# Fitting a helical minibinder to a YbaB/EbfC protein

A phenylalanine juts from a long helix of the target, with side chains from both helices of the starting binder gathered around it. The target is a YbaB/EbfC family DNA-binding protein from Micromonosporaceae, and the binder has 65 residues.

Target sequence: MAQRSDRDANWALRERFAQVHDQYNKLRSGMGEMQAKLHAYRATEKSRDGLIKVQVDARGRLVKVDLEPAALRSYSATGLAEEITRVAAQASEAAGAGVTAIMAEVMPADSGAMSFLRTNDMNDLLKRHDDIMDYRPETRDER

Starting binder: NKDDKGSGFFLFFDIIQDIAHPLITFIKKYIKRIEKRNDDDDPPDPEEFRIAEFAVDFLRVILVP

Nothing here is measured: the structures are computed, and each change in binding reflects how a predictive model rates that variant's interface.

That phenylalanine is the target's Phe17, and its helix also carries Leu13, Arg16, Val20, Tyr24, Leu27 and Met31. Each trial makes swaps in the parent sequence, the best binder so far, which is replaced only when a variant ranks higher.

## Trial 1: F13L/Q17L/F49R

Problem: What follows from F13L/Q17L in the binder's first helix and F49R in its second?

Solution: The trio is expected to enhance affinity and becomes the parent sequence. Binder Gln17 only grazed the target's Gln35, whereas leucine lies against its Tyr24, Leu27 and Arg28, a plausible source of the gain. Binder Leu13 covers less than phenylalanine did, settling on the target's Leu27 and Met31, while Arg49 gives up close packing on the target's Ala9, Asn10 and Leu13.

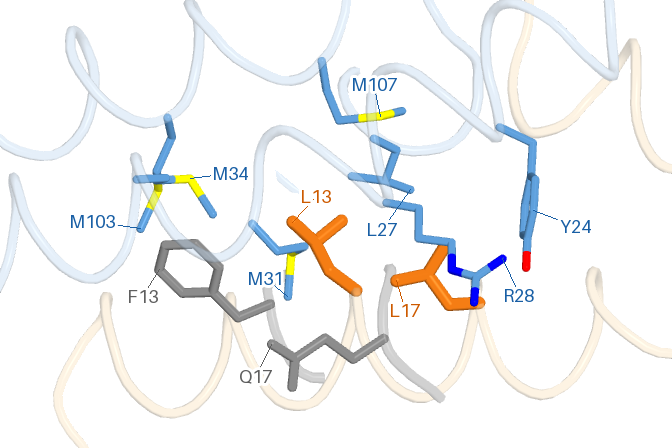
F13L and Q17L near the target's Tyr24, Leu27, Arg28 and Met31, with old side chains gray, new ones orange and target residues blue. Only one of the repeated predictions is pictured each time, with dashes for its possible hydrogen bonds; the text goes by what most predictions agree on, which may be fewer bonds.

## Trial 2: L13A/R49N/V56I

Problem: How does the binder fare with L13A/R49N/V56I?

Solution: It ranks lower. Binder Ala13 still reaches the target's Met31 but not Leu27, suggesting an underfilled hydrophobic patch. Asn49 has no lasting contact, and Ile56 keeps valine's partners, the target's Leu13, Arg16 and Phe17.

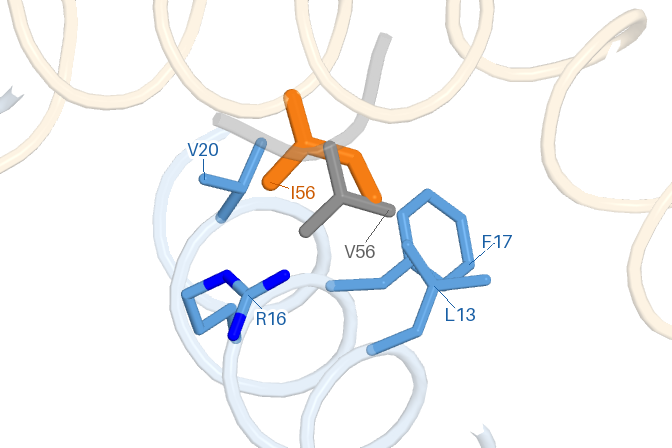
V56I beside the target's Leu13, Arg16, Phe17 and Val20.

## Trial 3: K2D/D14R/P65N

Problem: Do the charge reversals and new final residue of K2D/D14R/P65N matter?

Solution: They are predicted to be advantageous together, and all are kept. Binder Asn65 trades proline's packing on the target's Pro108 and Asp110 for light contact with Asp110, Ser111 and Arg128, while binder Val64 gains the target's Gln23. Position 2 stays free and position 14 still skims the target's Met31, so the contacts offer no clear explanation.

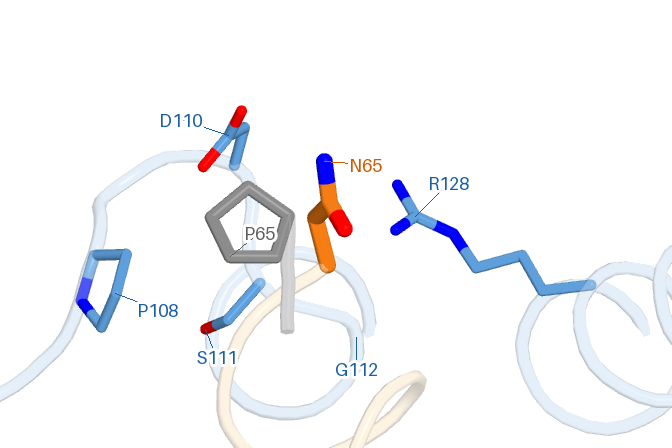
P65N near the target's Pro108, Asp110, Ser111 and Arg128.

## Trial 4: G6S/F54E/L63I

Problem: What does G6S/F54E/L63I do to the complex?

Solution: The set is predicted to destabilize it. Binder Ile63 holds the target's Gln23 but loses Tyr24, perhaps because it branches closer to the backbone than leucine. Glu54 abandons phenylalanine's packing on the target's His129, and Ser6 remains peripheral. The whole binder shifts, which makes blame hard to assign.

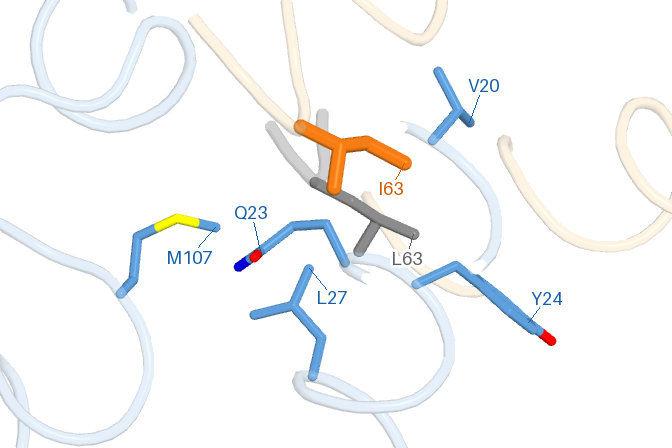
L63I beside the target's Gln23 and Tyr24.

## Trial 5: V56E

Problem: Is V56E, an acid in the middle of the second helix, a useful exchange?

Solution: This lone swap is predicted to weaken binding greatly. Binder Val56 nestled among the target's Leu13, Arg16 and Phe17. Glutamate forms a salt bridge with Arg16 and meets Val20, but leaves Leu13 and Phe17 as the binder moves. The ion pair apparently cannot repay the lost hydrophobic packing.

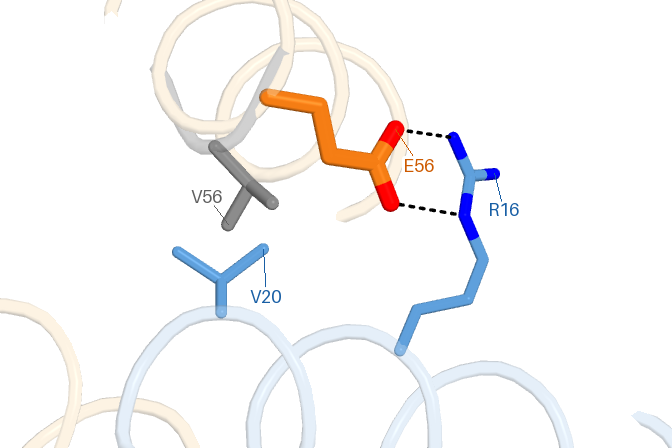
V56E with the target's Arg16 and Val20, the old binder overlaid on the new pose.

## Trial 6: G6S/D39L/R49F

Problem: Where does G6S/D39L/R49F, which restores a starting phenylalanine, rank?

Solution: It comes out about level, and the parent sequence stays. Binder Phe49 again covers the target's Ala9, Asn10 and Leu13, while Ser6 and Leu39 contribute little contact. Binder Glu53 gains a salt bridge to the target's Arg16 as Asp4 loses one to its Arg59. Position 49 seems to accept quite different side chains.

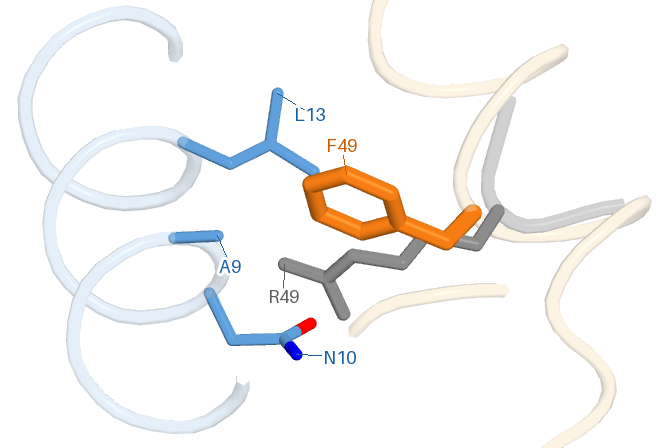
R49F by the target's Ala9, Asn10 and Leu13, the old binder overlaid on the new pose.

## Trial 7: H21F

Problem: What happens when H21F exchanges one ring for another?

Solution: The swap is predicted to be tolerated, without gain, and is not kept. Binder His21 formed a hydrogen bond with the target's Tyr24, which phenylalanine only brushes. That bond appears dispensable.

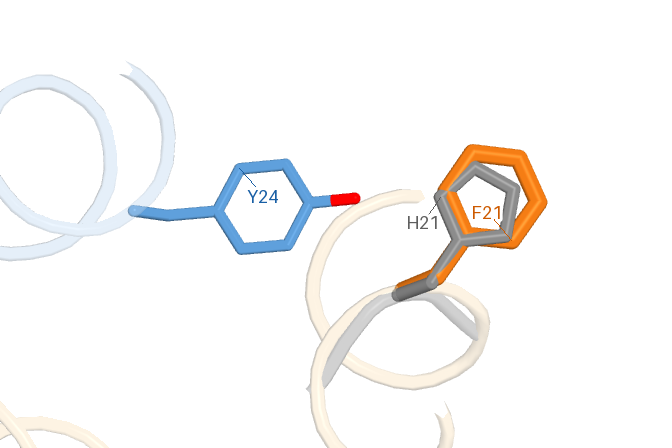
H21F next to the target's Tyr24.

## Trial 8: L13I/L63N/N65S

Problem: How is L13I/L63N/N65S expected to affect binding?

Solution: It is expected to reduce affinity sharply, and no reliable placement of the binder emerges. Binder Leu13 had rested on the target's Leu27, Met31 and Met34, Leu63 on its Gln23 and Tyr24, and Asn65 lightly near Ser111. Reshaping one leucine and making the other polar may disturb both anchors, though no swap is isolated.

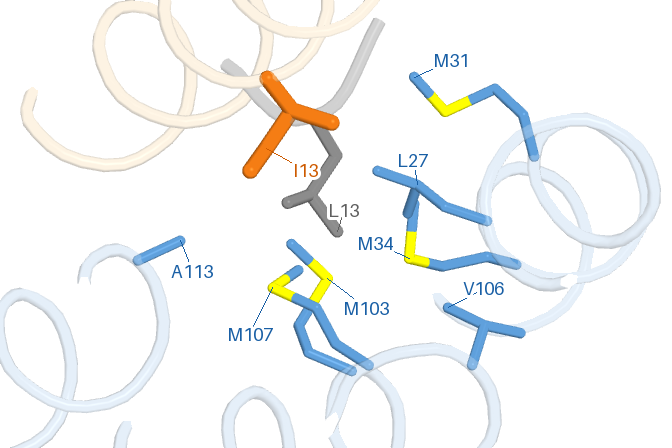
L13I among the target's Leu27, Met31, Met34 and Met103.

## Trial 9: N38E/D57N/R60Y

Problem: What comes of N38E/D57N/R60Y, which alters charges on both helices?

Solution: The combination is predicted to strengthen binding and is carried forward. Binder Arg60 lay against the target's Val20 and like-charged Arg16; tyrosine keeps both and adds Gln19 and Ile132. Asn57 replaces a salt bridge to the target's Arg16 with a hydrogen bond and reaches Ile132 and Met133. Glu38 makes no lasting contact. Broader packing and less repulsion are plausible reasons.

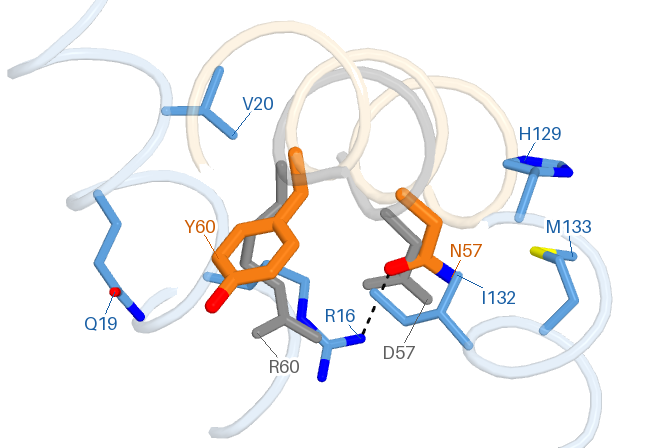
R60Y and D57N with the target's Arg16, Gln19, Val20, Ile132 and Met133.

## Trial 10: F54K

Problem: What is the effect of F54K, a lysine in place of an aromatic ring?

Solution: Predicted binding is essentially unchanged, so the parent sequence stands. Binder Phe54 leaned on the target's His129 and Met133, and lysine merely skims Met133. The ring's packing seems to count for little.

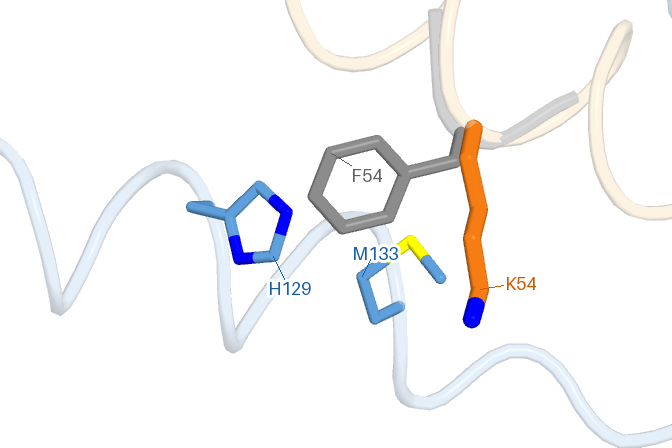
F54K near the target's His129 and Met133.

## Trial 11: F10G/I16V/R37D

Problem: How does the first helix respond to F10G/I16V/R37D?

Solution: The swaps are predicted to be tolerated, with no advantage to carry forward. Binder Phe10 covered the target's Met31, Met34 and Gln35, which glycine scarcely reaches. Val16 loses a faint contact with the target's Ala113, and position 37 stays clear of the interface. Even a large side chain with several partners can apparently be spared.

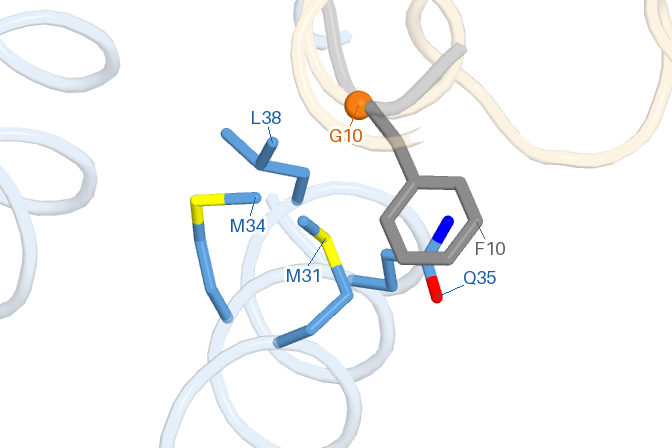
F10G beside the target's Met31, Met34, Gln35 and Leu38.

## Trial 12: L13K/L59K/Y60F

Problem: What results from adding lysines and removing a hydroxyl in L13K/L59K/Y60F?

Solution: The set is predicted to be severely damaging, leaving the binder's position uncertain. Binder Leu13 sat among the target's Leu27, Met31, Met34, Met103 and Met107, and Leu59 on its Val20. Burying charge in such oily surroundings is probably costly. Phe60 retains the ring that lay by the target's Arg16, but its own effect is unknown.

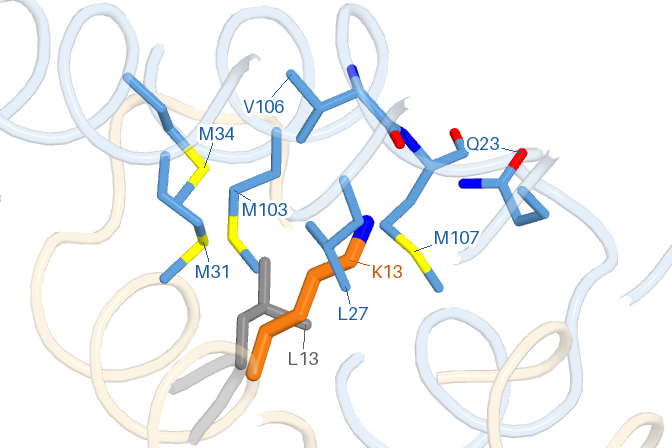
L13K among the target's Leu27, Met31, Met34, Met103 and Met107, the variant overlaid on the earlier pose.

## Trial 13: F9Y/L13Q/F54L

Problem: How does F9Y/L13Q/F54L compare with the parent sequence?

Solution: The variant ranks lower. Binder Gln13 leaves the methionine-rich pocket and only grazes the target's Gln35, again suggesting that this position needs a nonpolar side chain. Tyr9 keeps the target's Val99 but exchanges Met103 and Leu117 for Leu38 and Ala58. Leu54 stays by its His129 and Met133.

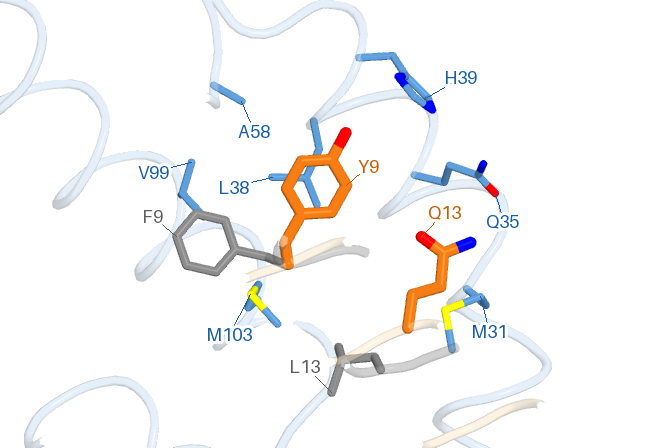
F9Y and L13Q near the target's Met31, Gln35, Leu38, Ala58 and Val99.

## Trial 14: F9P

Problem: What does F9P do near the start of the first helix?

Solution: Proline is predicted to stabilize the complex and joins the parent sequence. It retains phenylalanine's contacts with the target's Met103 and Leu117 and gives up Val99. Added packing does not explain the gain; proline often suits a helix's first turn and may help set its shape.

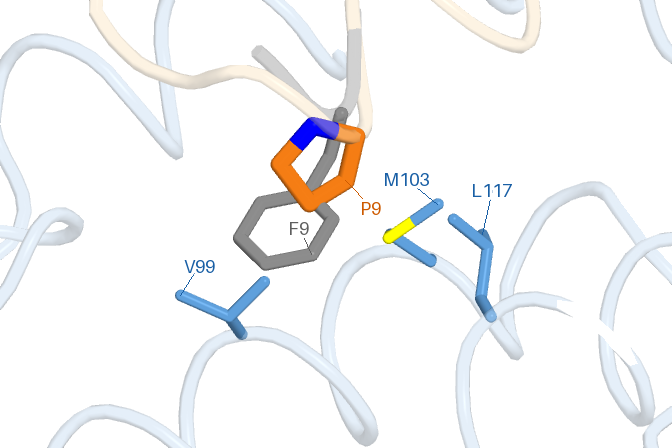
F9P with the target's Val99, Met103 and Leu117.

## Trial 15: E38D/I62S/N65D

Problem: How do the small polar side chains of E38D/I62S/N65D fare?

Solution: Together they are expected to reduce affinity. Binder Ser62 and Asp65 preserve backbone hydrogen bonds to the target's Ala113 and Arg128, respectively. Asp38 loses a slight contact with its Arg14, and binder Arg49 loses a salt bridge to its Asp6. Isoleucine's lost bulk may matter, but these contacts do not settle the cause.

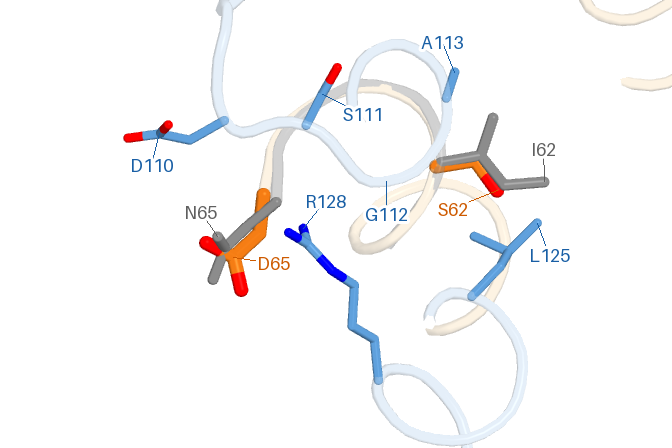
I62S and N65D near the target's Gly112, Ala113, Leu125 and Arg128.

## Trial 16: E53D/F54R/L59V

Problem: What does E53D/F54R/L59V accomplish along the second helix?

Solution: The variant ranks about the same and is set aside. Binder Asp53 loosens its hold on the target's Leu13, while Arg54 makes a backbone hydrogen bond with its His129 and lies on Met133. Val59 still covers the target's Val20, so a smaller hydrophobic residue seems sufficient there.

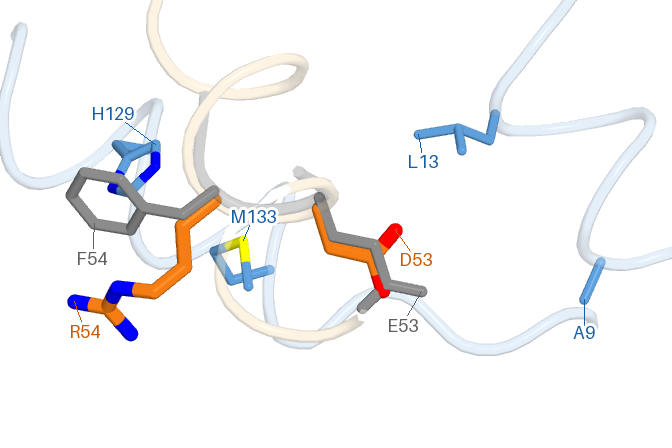
F54R and E53D beside the target's Leu13, His129 and Met133.

## Trial 17: D4S/L17N/F54L

Problem: Which way does D4S/L17N/F54L move the prediction?

Solution: These swaps are predicted to weaken binding. Binder Leu17 spanned the target's Tyr24, Leu27, Arg28 and Met31, and asparagine holds none of them. Ser4 loses a faint contact with the target's Arg59, and Leu54 moves from its His129 to Met133. Since position 54 accepts even lysine, the lost Leu17 is the likeliest cause.

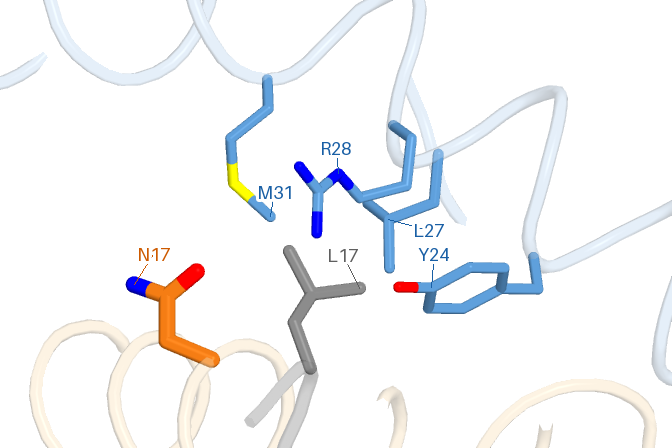
L17N by the target's Tyr24, Leu27, Arg28 and Met31.

## Trial 18: D2Y/A20M/I31W

Problem: What is the outcome of the larger side chains in D2Y/A20M/I31W?

Solution: They are predicted to destabilize the complex. Binder Trp31 keeps the target's Arg14 and gains Leu13, but loses isoleucine's contact with Phe17. Met20 meets the target's Tyr24 just as alanine did, and Tyr2 stays free. Tryptophan may be too bulky to fit against Phe17.

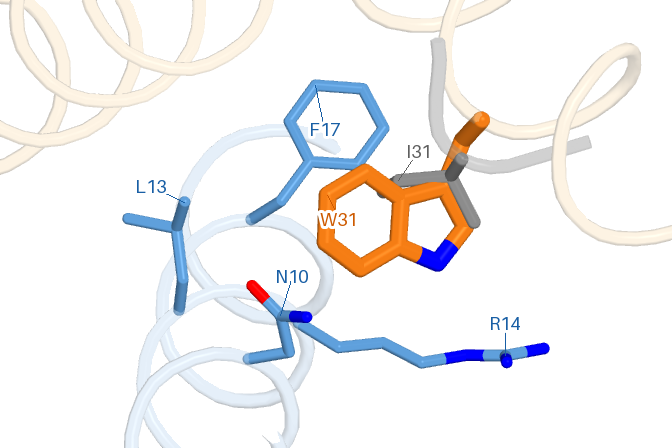
I31W near the target's Leu13, Arg14 and Phe17.

## Trial 19: F12L/E35F/I62E

Problem: Where does F12L/E35F/I62E leave the design?

Solution: It ranks below the parent sequence. Binder Phe35 adds the target's Asn10 and Trp11 to Arg14, and Glu62 gains hydrogen bonds to its Ala113 backbone and His129. However, Leu12 keeps only the target's Leu117, losing Ala113 and Phe116. That lost packing, or the cost of taking glutamate out of water, may outweigh the additions.

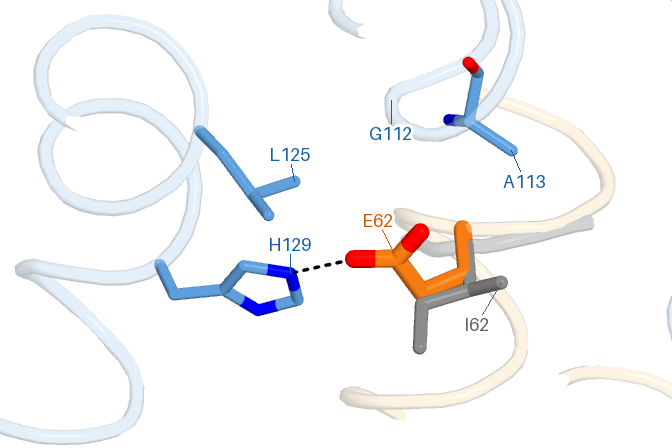
I62E with the target's Gly112, Ala113, Leu125 and His129.

## What this target wants from a binder

The best design comes from trial 14 and carries K2D/F9P/F13L/D14R/Q17L/N38E/F49R/D57N/R60Y/P65N. It ranks far above the start, with a confidently predicted interface.

Final binder: NDDDKGSGPFLFLRIILDIAHPLITFIKKYIKRIEKREDDDDPPDPEERRIAEFAVNFLYVILVN

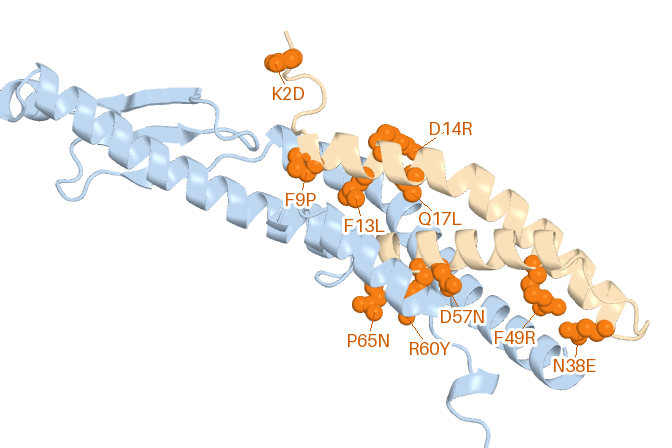
The final complex, with the target pale blue, the binder pale orange and side chains that differ from the start as orange spheres.

On the binder's first helix, the predictions favor proline at 9, leucine at 13 in the target's methionine-rich pocket, and leucine at 17 against its Tyr24 and Leu27. They also support keeping Phe12 on the target's Phe116 and Ile31 on its Phe17.

On the second helix, they favor a compact hydrophobic residue at 56, Asn57 and Tyr60 beside the target's Arg16, leucine or valine at 59 over its Val20, and the original Ile62 and Leu63. Binder positions 10, 21, 49 and 54 look permissive.

The predictions argue against glutamate at 56, a lysine at 13 or 59, polar residues at 13, 17, 62 or 63, alanine or isoleucine at 13, and tryptophan at 31. Of these, only the first is tested alone. Overall, they favor well-fitted nonpolar packing over an extra salt bridge or hydrogen bond gained at its expense.